# Side-chain replacements in an antibody Fv against HPr

The target is HPr, a phosphotransferase system protein from Succinivibrionaceae.

Target sequence: MSLEMDIEINGKHGLHVRPCASLVKICNSDPEVKVKIRNTSENSPYVDGKSMMQVSTLRASYGQTLHFVIDGNNATQMAERIAEFLSRLD

Starting Fv, numbered sequentially along each chain: VH: QVQLVQSGAEVKKPGASVKVSCKASGYSIIVYAMHWVRQAPGQGLEWMGRIGPGGSPPKYAPRLQDRVTMTRDTSTSTVYMELSSLRSEDTAVYYCARMLFTSSDGYWGQGTTVTVSS VL: DVVMTQSPLSLPVTLGQPASISCKSSQSLLDSRGNSDLHWFQQRPGQSPRRLIYKASNRASGVPDRFSGSGSGTDFTLKISRVEAEDVGVYYCMQHRHPLSTFGQGTRLEIK

In silico complex, binder last:
Amino acid sequence: MSLEMDIEINGKHGLHVRPCASLVKICNSDPEVKVKIRNTSENSPYVDGKSMMQVSTLRASYGQTLHFVIDGNNATQMAERIAEFLSRLD
Amino acid sequence: QVQLVQSGAEVKKPGASVKVSCKASGYSIIVYAMHWVRQAPGQGLEWMGRIGPGGSPPKYAPRLQDRVTMTRDTSTSTVYMELSSLRSEDTAVYYCARMLFTSSDGYWGQGTTVTVSS
Amino acid sequence: DVVMTQSPLSLPVTLGQPASISCKSSQSLLDSRGNSDLHWFQQRPGQSPRRLIYKASNRASGVPDRFSGSGSGTDFTLKISRVEAEDVGVYYCMQHRHPLSTFGQGTRLEIK
């Protein structure tokens, strides 16, 4: 199963180191689900959501949009966890 | 398959409130934003706001911000739009829609007619 | 506020002939990727709207190739290469670049 979603970053400090690490942990919680991410506001390439090194390059600031492509049998559950996590950034 | 089914037509008096429901099936309503768009008789489309994705606060069109509230109930997979202090110019068909602006994703409800008359 | 202005507002067309609809934005719709956050919708009589074009020039799934979008920044065009009877309806542009989304006034396409 494959799905796409857009998440606007609402945390005023953006996707800094700590939330990047949390996002990567969520993406790694299911080895059968692949997660690709890009910062559409910064014209970034897609990065591997399971790699802290790659995710840190997104540099998503307050108000910017991340685009996700999520593929796997449990892609919906992964998407729900990611969406809930990012919606609560502070 | 994604479906959006809206509640039935409403007739209201000026000053009342209306709450329109949009029941989603085939996907998780936490993952996708839900937009609301209305259309007065013989007029064009007006974007009212959106709720979601996730726990993000809703965003509303400034013209309606004081009167509109969007909520959702994940246990029933239903999104709500409530418009208060109704006026005759609020007479319109109200649509819910799931759409992304970076892909072809787009699903619309069938519309709900709200008539505000004395 | 971003104002979206369509022209013409009424467009009678002979079957099989081309049609062209203009949409102008009061502010640039360019994103950081160089794409324009301008979208086109079609509303057939008695139906819900549907998306034709996203990001100025990308046809949505299931949209016939006689529909095309062009333009960038502030000036955009929707073209129908050969109008068919099923194309009757109202066409709207919509911006999504700024925090608020706004629609154009609509262009009513009719067969004359």

Every structure and every change in binding described here is a prediction, with no measurement behind it.

## Round 1: heavy S28G/G54A

Heavy Ser28 in CDR-H1 becomes glycine, and heavy Gly54 in CDR-H2 becomes alanine. The starting Fv has no reliable placement on the target, so neither residue has assignable contacts. The variant ranks worse, and the starting design remains the parent sequence. Its placement is also uncertain, so contacts cannot explain the result.

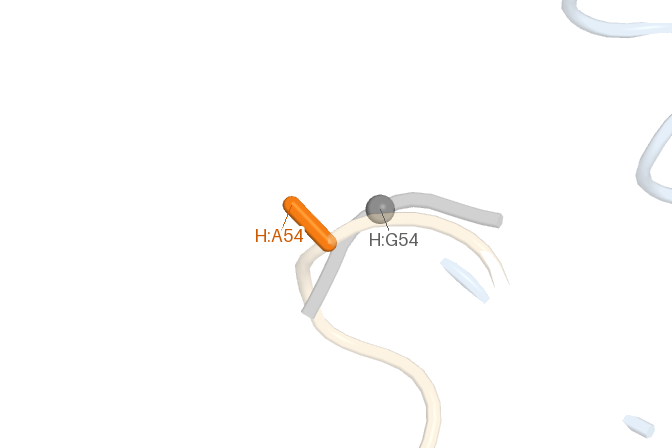
Heavy G54A, with the earlier binder overlaid on the variant's pose, the old residue gray and the new one orange; target residues, blue in other close-ups, are too distant to appear. Dashes in these pictures mark polar contacts in a single prediction; the text counts only contacts that most of the models share.

## Round 2: heavy T102Y

Tyrosine replaces heavy Thr102, a CDR-H3 residue whose contacts are undefined. Predicted binding is weaker, and the replacement is dropped. Adding a large aromatic side chain to this parent sequence does not produce a clear binding mode.

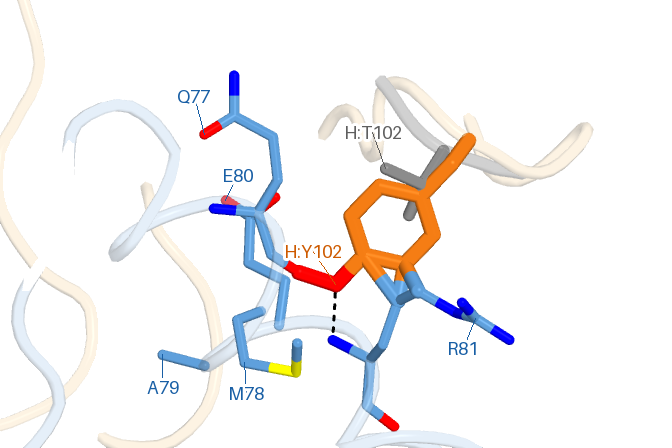
Heavy T102Y near target residues Gln77 to Arg81, with the earlier binder overlaid on the variant's pose.

## Round 3: heavy S56Y / light R33N

Heavy Ser56 in CDR-H2 becomes tyrosine, and light Arg33 in CDR-L1 becomes asparagine. Neither has known partners. Predicted binding is essentially unchanged, so the parent sequence stays.

Heavy Tyr56 hydrogen-bonds to the backbone of target Glu8 and lies against target Glu8, Asn10 and Ser87. Light Asn33 hydrogen-bonds to the backbone of target Thr40 and Ser41 and rests against target Glu42 and Asn43. Plausible contacts alone do not ensure a better rank.

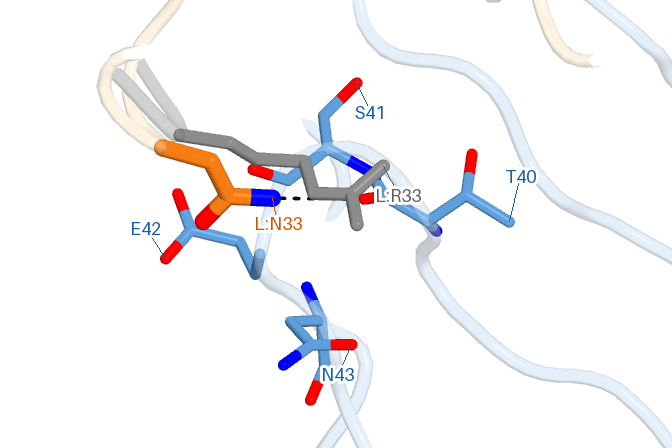
Light R33N near target Thr40, Ser41, Glu42 and Asn43, with the earlier binder overlaid on the variant's pose.

## Round 4: heavy L100N

Heavy Leu100 in CDR-H3, also without defined contacts, gives way to asparagine, which is similar in size but polar. Predicted binding is greatly improved, and the variant becomes the parent sequence.

The Fv now has a defined position on the target, yet heavy Asn100 makes no consistent contact with it. The effect is presumably indirect, perhaps through the conformation of CDR-H3.

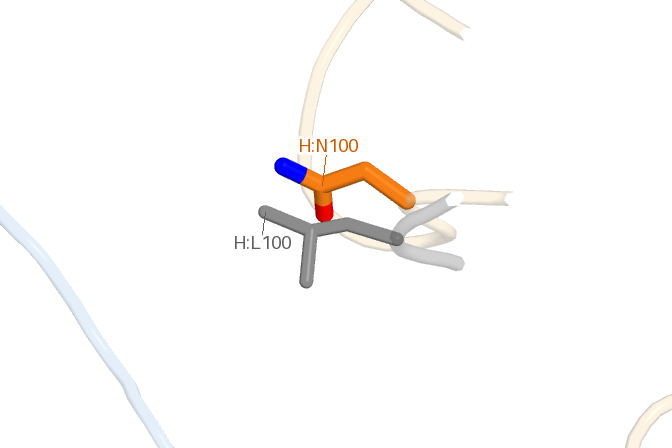
Heavy L100N, with the earlier binder overlaid on the variant's pose and no target residue close enough to show.

## Round 5: heavy N100L / light R33N

Heavy Asn100, which has no stable target partner, returns to leucine. Light Arg33, which grazes target Glu4, Tyr46 and His67, becomes asparagine. The pair ranks far worse and is discarded.

The binding mode is uncertain again. Restoring leucine is the likely cause, given round 4, although the light-chain replacement may contribute.

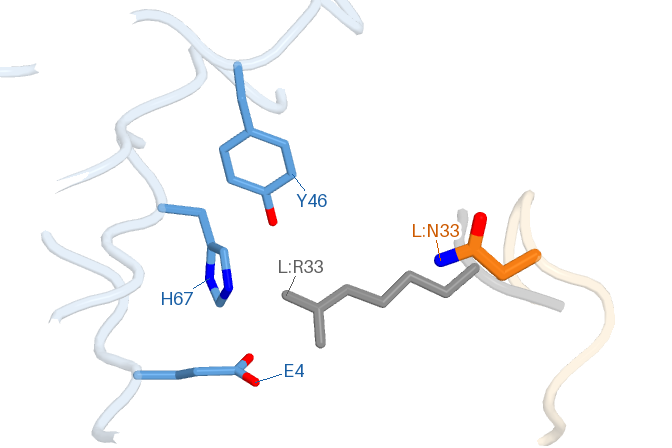
Light R33N near target Glu4, Tyr46 and His67, with the variant overlaid on the earlier pose.

## Round 6: heavy S28R / light S32F

Heavy Ser28, which touches and hydrogen-bonds to target Glu80, becomes arginine. Light Ser32 in CDR-L1, hydrogen-bonded to target Arg38, becomes phenylalanine. The combination is computed to be favorable, and both replacements enter the parent sequence.

Heavy Arg28 still lies against target Glu80 and forms a salt bridge with target Glu84, one helical turn along. Light Phe32 trades the hydrogen bond for packing against target Arg38, and heavy Pro53 now settles against target Ile7. A long, positive side chain suits an acidic helix face, and aromatic rings pack well with arginine, so either replacement could contribute.

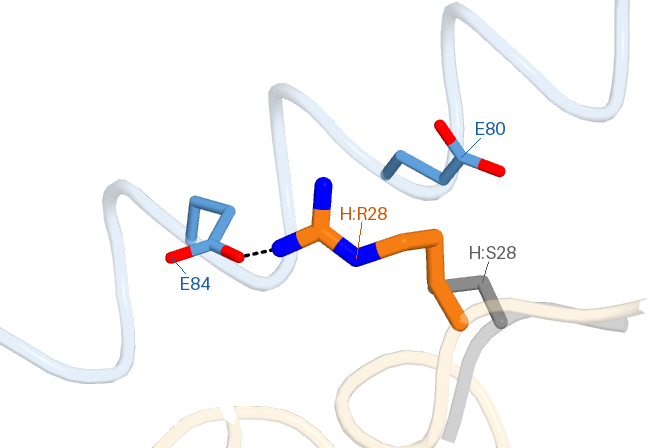
Heavy S28R beside target Glu80 and Glu84.

## Round 7: heavy P53A/T102I

Alanine replaces heavy Pro53, the CDR-H2 residue resting on target Ile7. Isoleucine replaces heavy Thr102, which only brushes target Glu4. Predicted binding is much weaker, and neither is kept.

Heavy Ile102 packs against target Ser2, Leu3 and Glu4, while heavy Ala53 makes only glancing contact with target Asp6 and Ile7. Losing proline's packing and backbone rigidity may outweigh the added contact, but the two effects cannot be separated.

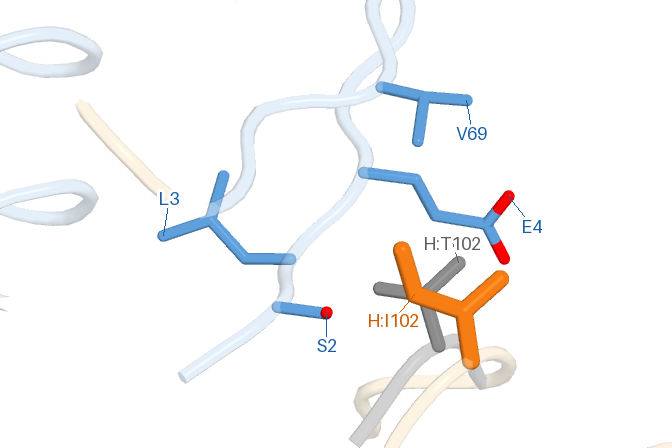
Heavy T102I near target Ser2, Leu3, Glu4 and Val69, with the earlier binder overlaid on the variant's pose.

## Round 8: heavy R28T

Heavy Arg28, which lies against target Glu80 and pairs with target Glu84, becomes threonine. This replacement is computed to be strongly unfavorable, so arginine stays.

Heavy Thr28 touches and hydrogen-bonds to target Glu80, much as serine did, but the salt bridge is gone. As the only replacement, it isolates this position and suggests that a short, neutral side chain cannot match arginine's reach and charge.

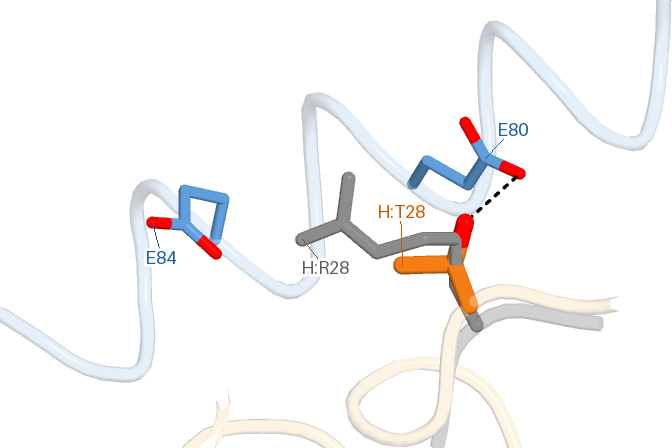
Heavy R28T beside target Glu80 and Glu84.

## Round 9: heavy G55N/S56T

In CDR-H2, heavy Gly55 becomes asparagine and heavy Ser56 becomes threonine. The glycine's backbone hydrogen-bonds to target Asn10, while the serine sits against target Glu8 and hydrogen-bonds to its backbone. The variant ranks far worse, leaving the parent sequence as it is.

No dependable pose emerges. Glycine permits unusual backbone angles and threonine adds a branch near the backbone, so either replacement might disturb a loop that approaches the target this closely.

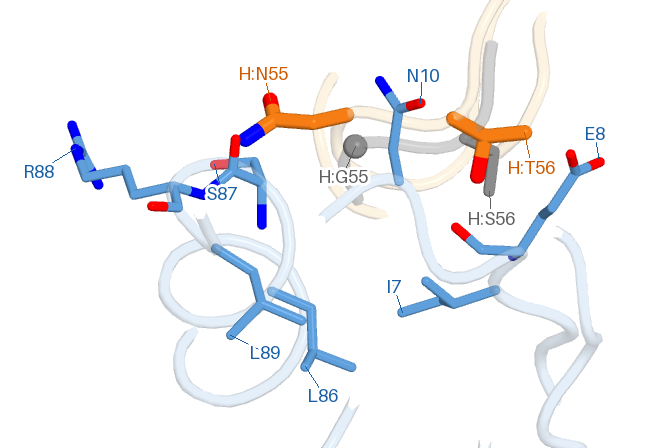
Heavy G55N/S56T near target Ile7, Glu8, Asn10 and Leu86 to Leu89, with the variant overlaid on the earlier pose.

## Round 10: heavy G54Q/K59V

Heavy Gly54, in faint contact with target Ile7, Ala83 and Ser87, becomes glutamine. Heavy Lys59, which forms a salt bridge from CDR-H2 to target Glu8, becomes valine. Predicted binding is sharply reduced, and the pair is set aside.

The variant cannot be placed reliably. Valine cannot supply the salt bridge, and glutamine may crowd the space between the target's strand and helix. Either could account for the loss.

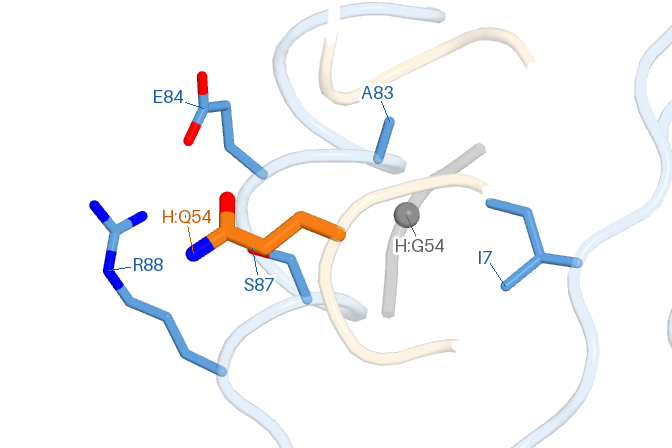
Heavy G54Q near target Ile7, Ala83, Glu84, Ser87 and Arg88, with the variant overlaid on the earlier pose.

## Round 11: heavy P53I

Isoleucine takes the place of heavy Pro53, the packing partner of target Ile7. The result ranks far worse, and proline is retained.

The binding mode becomes uncertain, so no new contacts can be assigned. Because isoleucine is also nonpolar, proline's compact shape or its hold on the backbone probably matters more than hydrophobicity. That reading also fits the alanine variant in round 7.

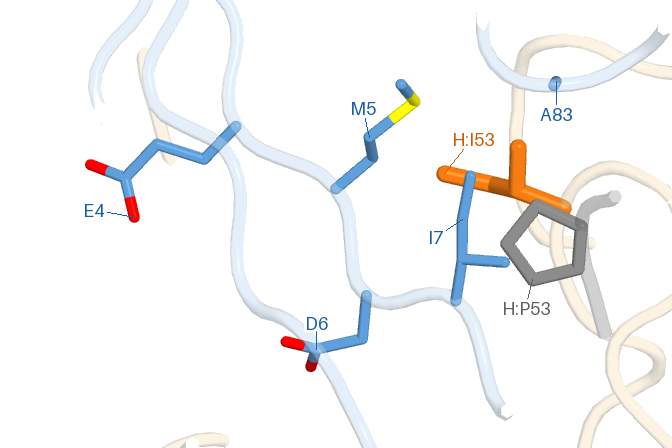
Heavy P53I near target Glu4 to Ile7 and Ala83.

## Round 12: heavy Y32F / light R33K

Heavy Tyr32 in CDR-H1, which skims target Leu3, becomes phenylalanine. Light Arg33 becomes lysine; in the current parent sequence, this arginine forms a salt bridge with target Glu4 and hydrogen-bonds to target Tyr46 and His67. Predicted binding is reduced, and neither replacement carries forward.

Heavy Phe32 still skims target Leu3. Light Lys33 keeps the salt bridge but lacks the hydrogen bonds, suggesting that arginine's guanidinium group offers more than charge. The missing tyrosine hydroxyl could also matter.

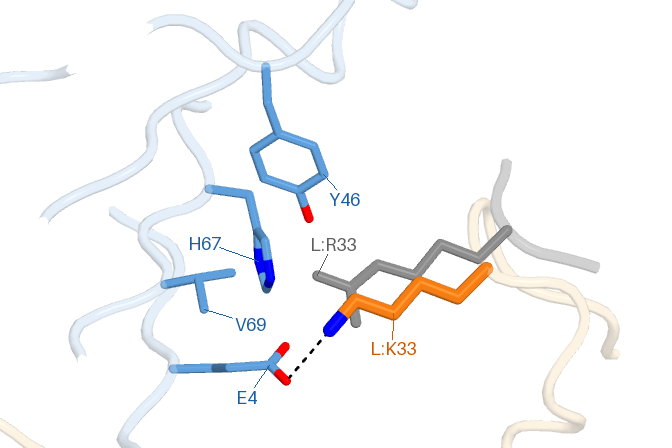
Light R33K beside target Glu4, Tyr46, His67 and Val69.

## Round 13: heavy Y32A/T102Q

Heavy Tyr32 becomes alanine and heavy Thr102 becomes glutamine. The old residues make only marginal contact, with target Leu3 and Glu4 respectively. Together the replacements are computed to be highly unfavorable, and the parent sequence stands.

The variant has no well-defined pose, which the loss of such slight contacts does not explain. The tyrosine ring may support the antibody's own loops, or glutamine may fit poorly in CDR-H3.

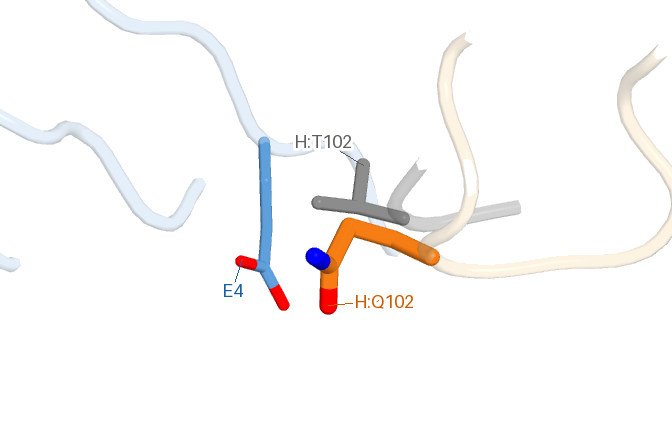
Heavy T102Q beside target Glu4.

## Round 14: heavy R28Q/S56G

Glutamine replaces heavy Arg28, the partner of target Glu80 and Glu84. Glycine replaces heavy Ser56, which hydrogen-bonds to the backbone of target Glu8. Predicted binding is far weaker, so both old residues remain.

The Fv's position is again unresolved. Losing the positive charge is a likely factor, consistent with round 8, and removing the serine side chain may also loosen CDR-H2.

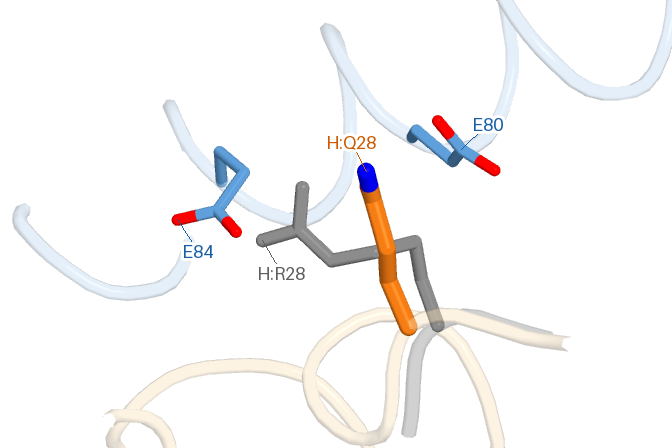
Heavy R28Q near target Glu80 and Glu84, with the variant overlaid on the earlier pose.

## Round 15: heavy T102Y/S103T

Heavy Thr102, which just reaches target Glu4, becomes tyrosine. Its neighbor heavy Ser103, with no persistent target contact, becomes threonine. The variant ranks far better and becomes the parent sequence.

Heavy Tyr102 packs against target Glu4 and His67 and hydrogen-bonds to target Asp6. Heavy Thr103 has no lasting target contact, and light Arg33 loses its hydrogen bond to target Tyr46.

Tyrosine plausibly suits these strands because its ring covers exposed side chains while its hydroxyl can reach a carboxylate. However, heavy T102Y alone ranks worse in round 2. Any benefit therefore seems to depend on the replacements adopted since then, on heavy Thr103, or on both.

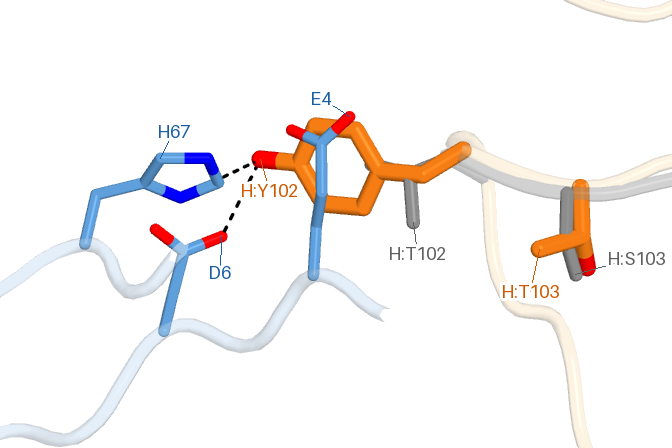
Heavy T102Y/S103T beside target Glu4, Asp6 and His67.

## The best-ranked design

The round 15 variant ranks best overall and far better than the start, with a confidently predicted interface. It carries heavy S28R/L100N/T102Y/S103T and light S32F.

Final sequence: VH: QVQLVQSGAEVKKPGASVKVSCKASGYRIIVYAMHWVRQAPGQGLEWMGRIGPGGSPPKYAPRLQDRVTMTRDTSTSTVYMELSSLRSEDTAVYYCARMNFYTSDGYWGQGTTVTVSS VL: DVVMTQSPLSLPVTLGQPASISCKSSQSLLDFRGNSDLHWFQQRPGQSPRRLIYKASNRASGVPDRFSGSGSGTDFTLKISRVEAEDVGVYYCMQHRHPLSTFGQGTRLEIK

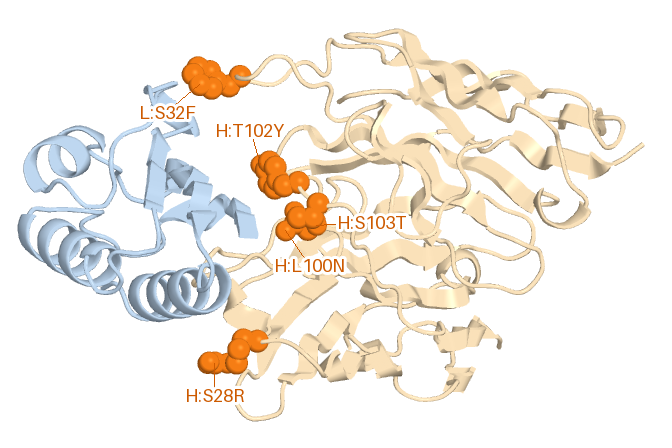
The final complex, with the target pale blue, the Fv pale orange and the side chains that differ from the start as orange spheres.

## What the predictions favor against HPr

At the target's acidic helix, the predictions favor a long, positive side chain: heavy Arg28 forms salt bridges with target Glu80 and Glu84 in the final model. Nonpolar neighbors add packing, heavy Ile30 against target Ala83, Glu84 and Ser87, and heavy Val31 against target Ala79 and Glu80, though neither is varied here.

Around target Ile7, Glu8 and Asn10, they favor a compact CDR-H2. Heavy Pro53 and Pro57 provide packing, heavy Gly55 and Ser56 provide hydrogen bonds, and heavy Lys59 supplies a positive charge for target Glu8.

Across the strands, they favor heavy Tyr102, together with heavy Thr103, over target Glu4, Asp6 and His67. Light Arg33 pairs with target Glu4, aromatic light Phe32 covers target Arg38 and Tyr46, and light His98 rests on target Thr65. Asparagine is strongly preferred to leucine at heavy position 100, despite having no stable target contact.

Single replacements argue against threonine at heavy position 28 and isoleucine at heavy position 53. Paired replacements suggest, less directly, avoiding extra bulk at heavy positions 54 to 56 in this binding mode, and avoiding the loss of heavy Tyr32, heavy Lys59 or light Arg33.